# Fitting a minibinder to the sheet face of YigI

The binder was modelled across a mostly β-strand surface of YigI, a medium/long-chain acyl-CoA thioesterase from Pseudomonadota. Exposed hydrophobic side chains lie among charged and polar ones there, with an acidic loop on one side and a short stretch of helix on another.

Target sequence: MNNKPDRLSLEEIQANFDKSPSISTLGLQALSLDYEAAEITVRMPLNPSLERVAGTKQFHGGPIASFVDTVGDYAIGMLLGGGVPTINIRIDYLKPAVGDALTAVARVRRTGRTVTVVDIDVMNEQDQLVAMGRGTYATLVG

Starting binder, 66 residues: GNDEVKELDKPVLQKGNILVFRRKDYYKGVYVVVVNYYEGKKVVKREKHEFKEFDKATAFMKEVVQ

Predicted structure:
Amino acid sequence: MNNKPDRLSLEEIQANFDKSPSISTLGLQALSLDYEAAEITVRMPLNPSLERVAGTKQFHGGPIASFVDTVGDYAIGMLLGGGVPTINIRIDYLKPAVGDALTAVARVRRTGRTVTVVDIDVMNEQDQLVAMGRGTYATLVG
Amino acid sequence: GNDEVKELDKPVLQKGNILVFRRKDYYKGVYVVVVNYYEGKKVVKREKHEFKEFDKATAFMKEVVQ
Repeated sequence: MNNKPDRLSLEEIQANFDKSPSISTLGLQALSLDYEAAEITVRMPLNPSLERVAGTKQFHGGPIASFVDTVGDYAIGMLLGGGVPTINIRIDYLKPAVGDALTAVARVRRTGRTVTVVDIDVMNEQDQLVAMGRGTYATLVG
Repeated sequence: GNDEVKELDKPVLQKGNILVFRRKDYYKGVYVVVVNYYEGKKVVKREKHEFKEFDKATAFMKEVVQ
């Protein structure tokens, strides 16, 4: 069988996170993927550069927005072999994101001819939803 | 409660080449526990388990890393 898809493996995704000048500043850890569900899970440990106010352990909204965009992009990118351009992203910040790490799960919701929609949930270490997003990405098919 | 038990309730635990993590699936209303088995930096096996109850999810995570 030589019809293996050109999908990204979890370790290839991690390598991409590590080599990207912008994404690498977030310190992302790719934890799992599920190609059938079109779902990816990524962890963002806290570091001082991500804090809203020094010493509070509260994530700033900017890093959270970058986190949401990146994880949403890779929910598509893992299936297509690479990232796709962001058209739109909306983020609702639901509660202060305090703790040692956040976890994002992104799942593709609908694929159109030229546009794909992804939902992203961001949780703290107590499994509480601290932010949620929806991303729209340019995916030209045929 | 017991501080040792609270530390084991963390959403990510690791022992040797095994990393286990928990997240809530707000669409299904379940806790998802994933177990990654590594060789170096590569995941060579992955398991996905679903639990309706937090205590069962955390108990499973604890068993995996013991």

All the structures and binding changes described here were computed, and none was measured. Each variant made one edit to the running best, the most favorable design up to that point.

## Around the target's Leu31 strand

The first variant had tyrosine in place of the binder's Phe21, whose ring lay against the target's Leu31, Ser32 and Thr41. The predicted effect was much weaker binding. No reliable bound arrangement emerged, so the reason is uncertain. Tyrosine adds only a hydroxyl, which may have lacked room or a hydrogen-bonding partner in this patch.

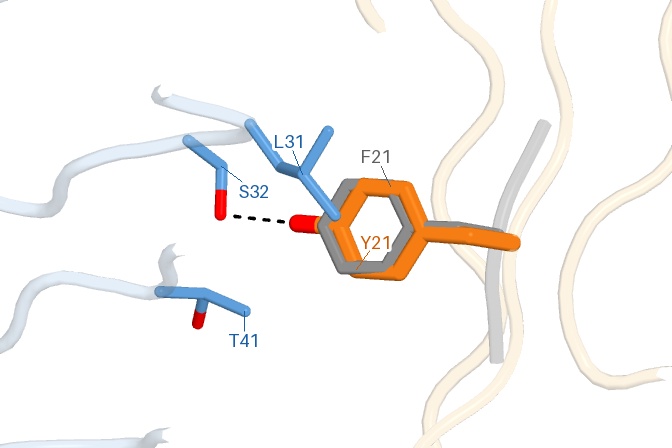
Tyrosine (orange) in place of the binder's Phe21 (gray), with the target's Leu31, Ser32 and Thr41 in blue. Throughout, dashed lines are the polar contacts of just the one model drawn; the text counts only contacts that most of the models share.

Next came methionine in place of the binder's Asn36, which hydrogen-bonded to the backbone of the target's Leu31. Predicted binding after this edit was weaker. The model could not place this variant with confidence. Methionine cannot reproduce an amide's hydrogen bonding, so losing that link is a plausible cause.

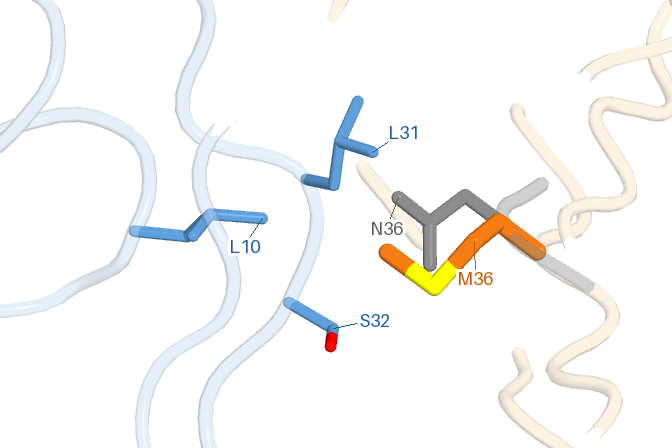
Methionine in place of the binder's Asn36, with the target's Leu10, Leu31 and Ser32.

Another variant put lysine in place of the binder's Arg46, which rested against the target's Ser32. The sequence containing lysine was predicted to bind more tightly and became the running best. Lys46 hydrogen-bonded to the backbone of the target's Leu33. The charge was unchanged, so the benefit probably came from a compact ammonium group reaching a backbone carbonyl that arginine had not engaged.

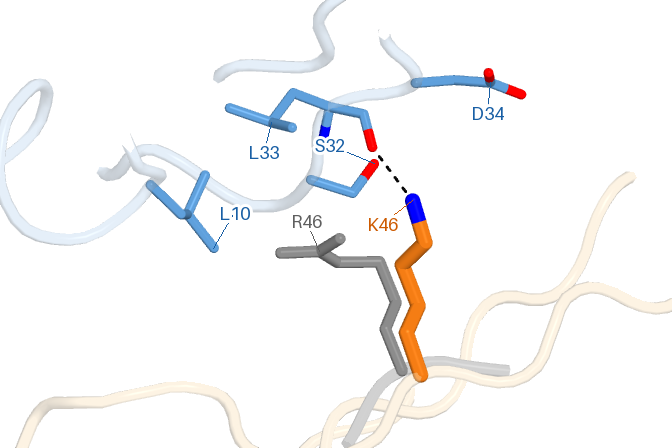
Lysine in place of the binder's Arg46, with the target's Ser32, Leu33 and Asp34.

## From Glu125 across the target's sheet

Asparagine was tried in place of the binder's Pro11, a loop residue touching the target's Glu125. Predicted binding strength seemed higher than for the running best, and Asn11 was carried forward with Lys46. It stayed against Glu125 and added a hydrogen bond to the target's Thr103. The binder's Asp9 also came into contact, forming a salt bridge with the target's Arg43 while lying against the similarly charged Glu125, and the binder's Arg23 lost its packing with the target's Thr41. Both the new amide and the release of proline's backbone constraint may have helped the loop settle.

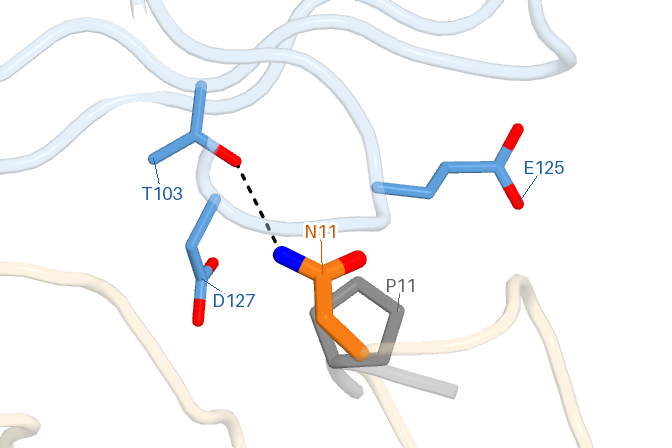
Asparagine in place of the binder's Pro11, with the target's Thr103, Glu125 and Asp127.

The following edit put serine in place of the binder's Arg23, which formed a salt bridge with the target's Glu39 and leaned on its Val105. In predicted binding, the result was rough parity with the running best, so arginine stayed. Serine gave up those contacts and only grazed the target's Met123 and Asp127. An exposed salt bridge can be worth little once the cost of displacing water is paid, which may have been the case here.

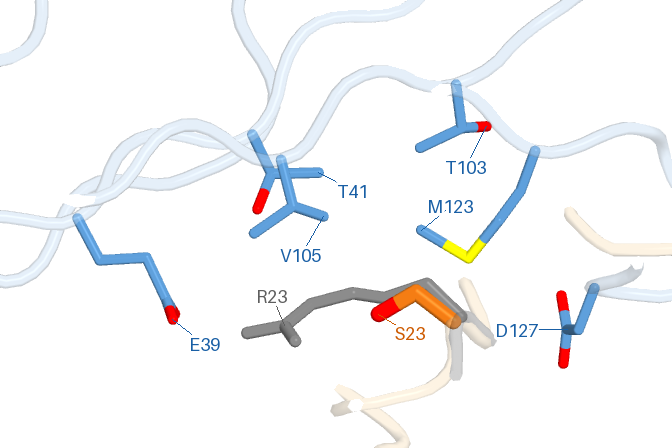
Serine in place of the binder's Arg23, with the target's Glu39, Val105, Met123 and Asp127.

Then came tryptophan in place of the binder's Asn11, the residue bonded to the target's Thr103 and resting on its Glu125. Against the running best, this variant was predicted to bind far more weakly. Tryptophan lost the Thr103 bond and hardly reached Glu125, and the binder's Arg22 lost a hydrogen bond to the Glu125 backbone. Elsewhere, the binder's Asp9 pressed against the target's Arg43, and the binder's Lys48 came near the target's Arg107, another positive charge. The bulky indole probably fitted poorly and disturbed its neighbors.

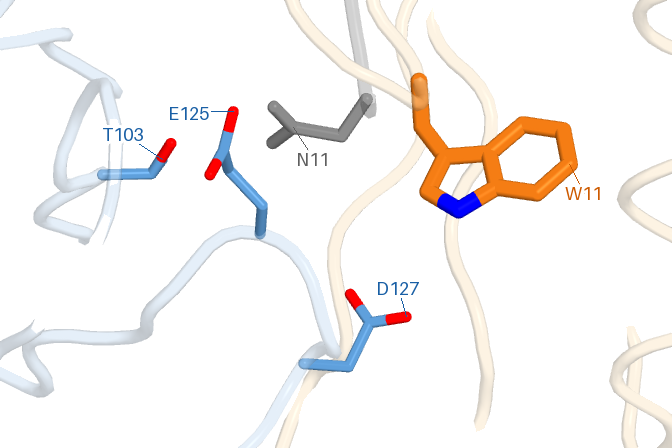
Tryptophan in place of the binder's Asn11, with the target's Thr103, Glu125 and Asp127.

Histidine in place of the binder's Asn11 tested the same contacts with the target's Thr103 and Glu125. The modelled effect was weaker binding. Yet histidine kept both interactions, and the binder's Tyr27 gained contact with the target's Arg107, so the contacts do not explain the loss. Taken with tryptophan, it suggests that a small amide suited this loop better than a ring.

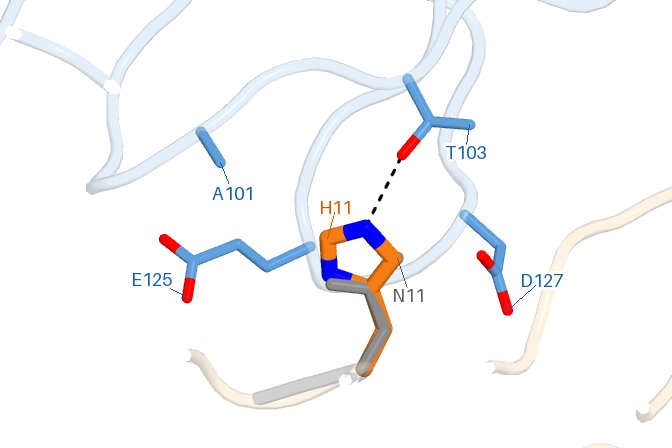
Histidine in place of the binder's Asn11, with the target's Ala101, Thr103 and Glu125.

## The target's Leu31, Thr41 and Met123 region

One variant had tryptophan in place of the binder's Leu19, which only brushed the target's Leu31. Binding after the edit was computed to be weaker. Tryptophan did make fuller contact with Leu31, so the contacts offer no clear explanation. Accommodating the large ring may have cost more than the extra packing returned.

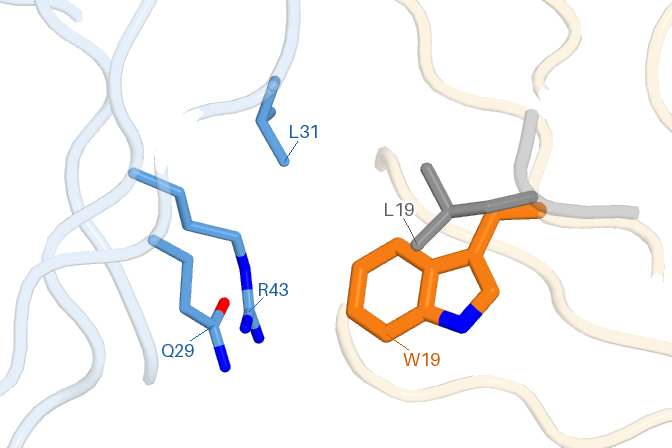
Tryptophan in place of the binder's Leu19, with the target's Gln29, Leu31 and Arg43.

Lysine went in place of the binder's Arg23, the partner of the target's Glu39 and Val105. The sequence containing it was expected to bind with about the same tightness, and the edit was not kept. Lysine preserved the salt bridge and the Val105 contact and added a hydrogen bond to the target's Thr41. Since serine had also come out level, these interactions apparently contributed little net benefit.

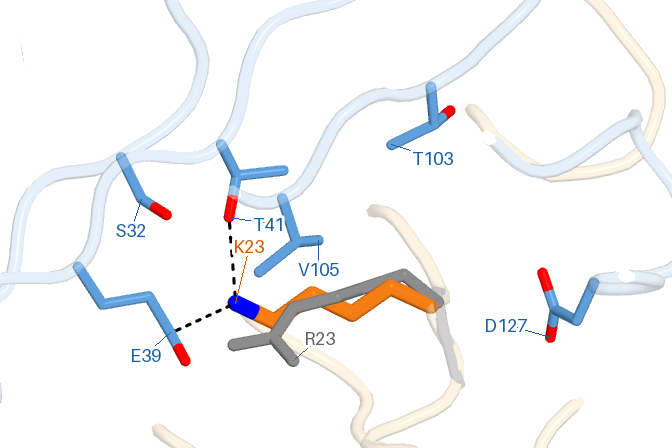
Lysine in place of the binder's Arg23, with the target's Glu39, Thr41 and Val105.

Leucine in place of the binder's Phe21 changed the side chain covering the target's Leu31, Ser32 and Thr41. Modelled binding strength seemed lower than for the running best. Leucine still reached Leu31 and Thr41 but lost Ser32, while the backbone of the binder's Lys24 gained a hydrogen bond to the target's Asp127. A branched side chain probably covered this patch less well than a flat ring.

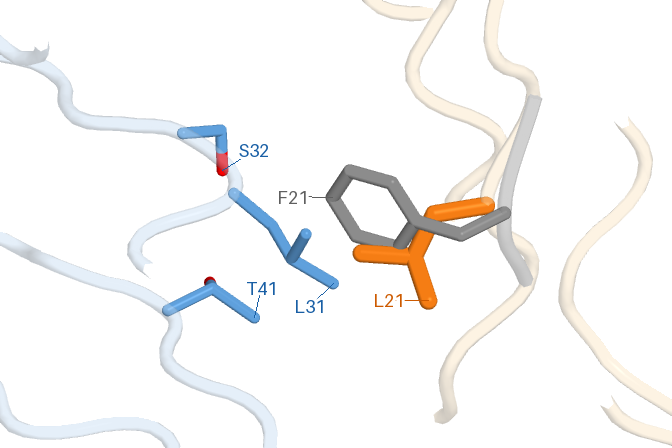
Leucine in place of the binder's Phe21, with the target's Leu31, Ser32 and Thr41.

The next edit was arginine in place of the binder's Tyr26, which lay on the target's Met123 and Leu129 and hydrogen-bonded to the backbone of its Asp127 and Leu129. The predicted result was near parity with the running best, and tyrosine was retained. Arginine traded those contacts for a salt bridge with the target's Asp121.

Neighboring contacts shifted too. The binder's Asn11 moved its hydrogen bond from the target's Thr103 to the Glu125 backbone, and the backbone of the binder's Lys24 bonded to the target's Asp127. The binder's Arg22 lost its links to both Glu125 and Asp127. The gains and losses may have roughly cancelled.

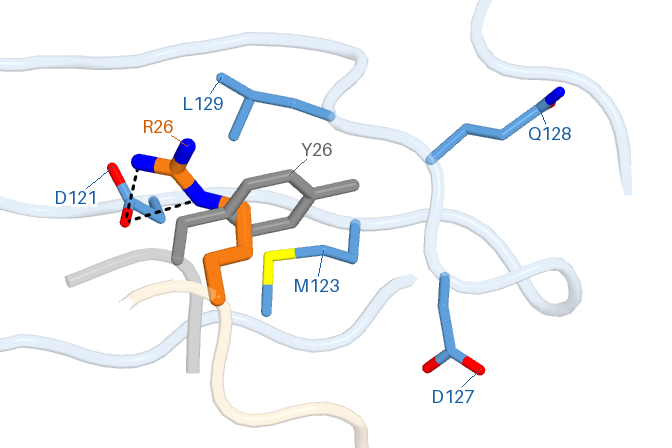
Arginine in place of the binder's Tyr26, with the target's Asp121, Met123, Asp127 and Leu129.

Valine was also tried in place of the binder's Phe21, the ring spanning the target's Leu31, Ser32 and Thr41. Set against the running best, the variant was predicted to bind more weakly. Valine reached only Leu31, although the binder's Leu19 moved onto that residue too and the binder's Asp9 pressed against the target's Arg43. With leucine and tyrosine also unfavorable, this site seemed to need both the breadth of a ring and a nonpolar tip.

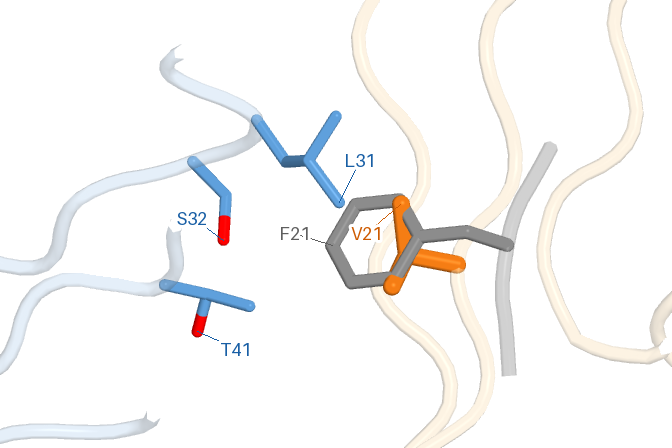
Valine in place of the binder's Phe21, with the target's Leu31, Ser32 and Thr41.

## Between the target's Arg43 and Glu125

Serine was put in place of the binder's Asp9, which had a salt bridge with the target's Arg43 and also sat against its negatively charged Glu125. The predicted effect was stronger binding, and Ser9 joined Asn11 and Lys46 in the running best. Serine hydrogen-bonded to Arg43 and stayed in contact with Glu125. A neutral hydroxyl can serve between opposite charges without repelling either, and that relief probably outweighed the lost salt bridge.

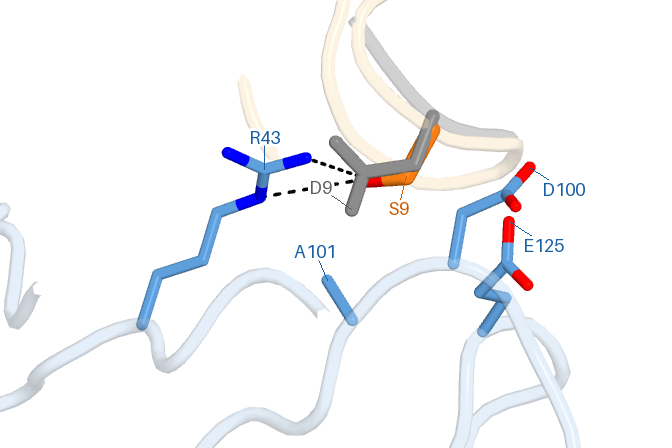
Serine in place of the binder's Asp9, with the target's Arg43 and Glu125.

## The binder's N-terminus

Serine went in place of the binder's Asn2, which had no lasting contact with the target. Predicted binding afterward was about the same, and the edit was dropped. Serine made no stable contact either. The binder's Tyr27 lost a hydrogen bond to the target's Asp119, apparently at little cost.

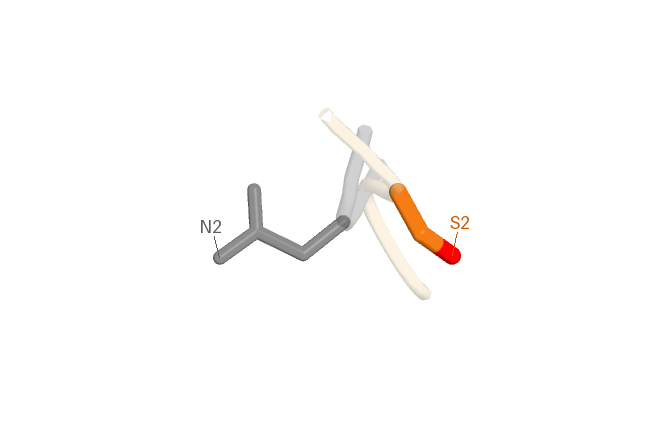
Serine in place of the binder's Asn2, with no target residue close enough to show.

Asparagine in place of the binder's Asp3 removed a negative charge from another residue lying off the interface. That sequence was modelled as binding with essentially unchanged tightness and was not kept. Asparagine also stayed clear of the target, presumably facing solvent.

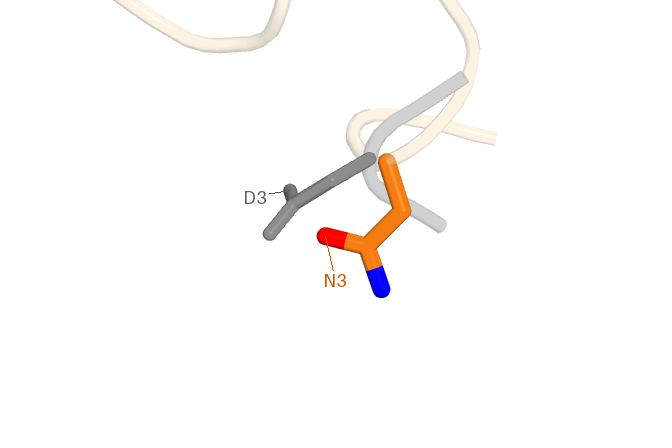
Asparagine in place of the binder's Asp3, with no target residue nearby.

Lysine in place of the binder's Glu4 reversed the charge at a position with no consistent target partner. Expected binding strength seemed level with the running best, so glutamate stayed. Lysine found no partner either, suggesting that charge this far from the interface mattered little.

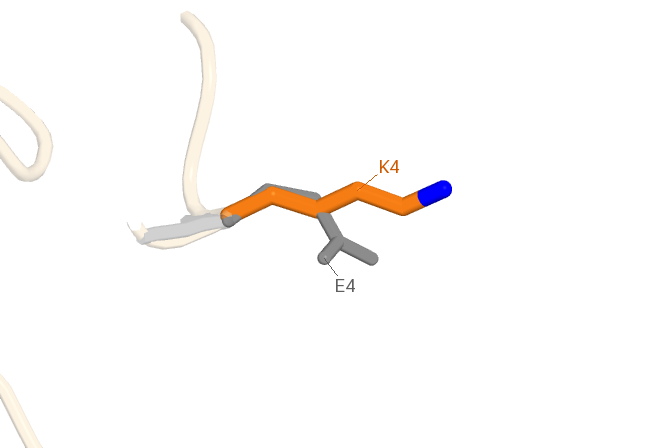
Lysine in place of the binder's Glu4, with no target residue in range.

Serine was then tried in place of the binder's Gly1, which likewise had no regular hold on the target. The computed result for binding was approximate parity, leaving the running best unchanged. Serine formed no persistent contact, as one might expect at a free chain end.

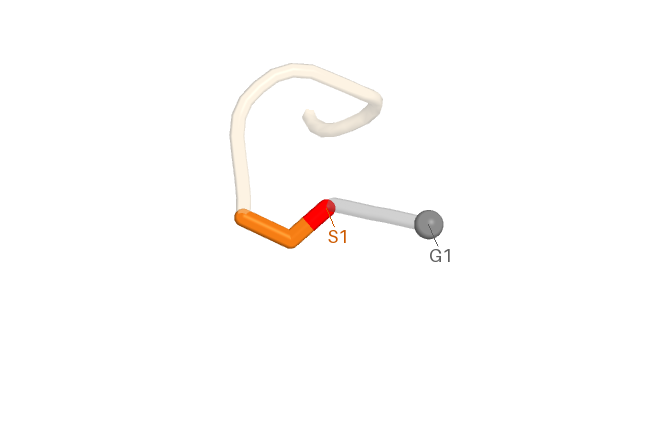
Serine in place of the binder's Gly1, with the old binder laid onto the new pose and no target residue close by.

## Beside the target's Arg109 and Asp119

Tryptophan went in place of the binder's Tyr27, which lay against the target's Arg109 and hydrogen-bonded to its Asp119. The variant and the running best were predicted to bind about equally, and tyrosine stayed. Tryptophan spread across the target's Arg107, Arg109 and Asp119 without the hydrogen bond. Aromatic rings sit well against arginine, so the broader contact may have offset that loss.

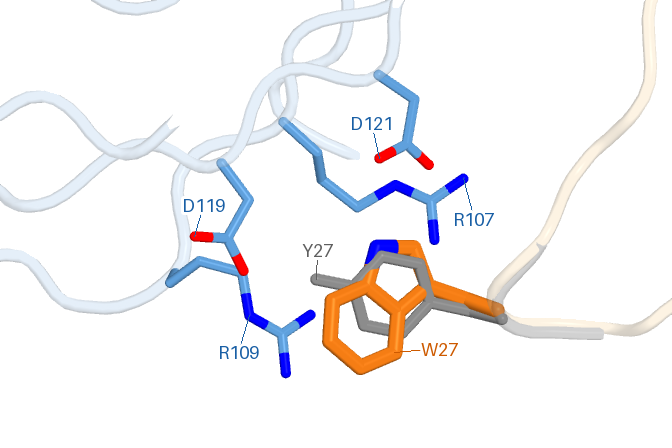
Tryptophan in place of the binder's Tyr27, with the target's Arg107, Arg109 and Asp119.

## The whole interface

The overall best design carried serine in place of Asp9, asparagine in place of Pro11 and lysine in place of Arg46. It was predicted to bind far better than the starting binder, with a confidently modelled interface.

Its sequence: GNDEVKELSKNVLQKGNILVFRRKDYYKGVYVVVVNYYEGKKVVKKEKHEFKEFDKATAFMKEVVQ

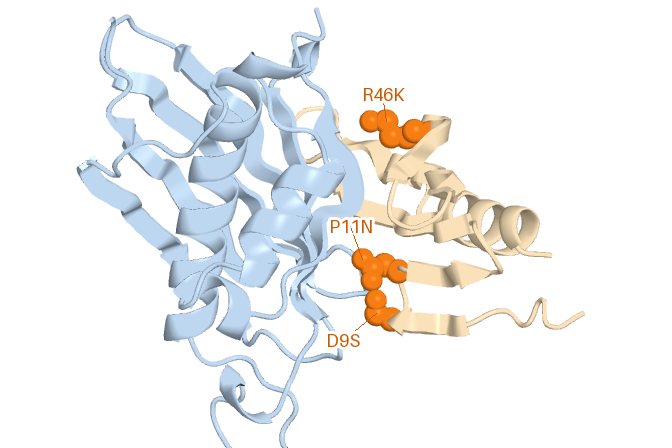
The final complex, with the target pale blue, the binder pale orange and the side chains that differ from the start as orange spheres.

The predictions favor phenylalanine at binder position 21, covering the target's Leu31, Ser32 and Thr41. Along that same target strand, they favor polar groups that reach the backbone: the binder's Asn36 at Leu31 and its Lys46 at Leu33. Near the target's Glu125, they favor small, neutral, polar side chains, with the binder's Ser9 bonding to the target's Arg43 and its Asn11 to the target's Thr103.

The binder's Arg22 at the target's Asp127 also belonged to the modelled interface but was never edited. Binder positions 23, 26 and 27 made contacts yet tolerated the replacements tried, and edits to the first four residues made little predicted difference.

The predictions argue against tyrosine or smaller aliphatic residues at binder position 21, methionine at 36, tryptophan at 19, proline or aromatic rings at 11, and aspartate at 9, where its charge sits beside the target's Glu125.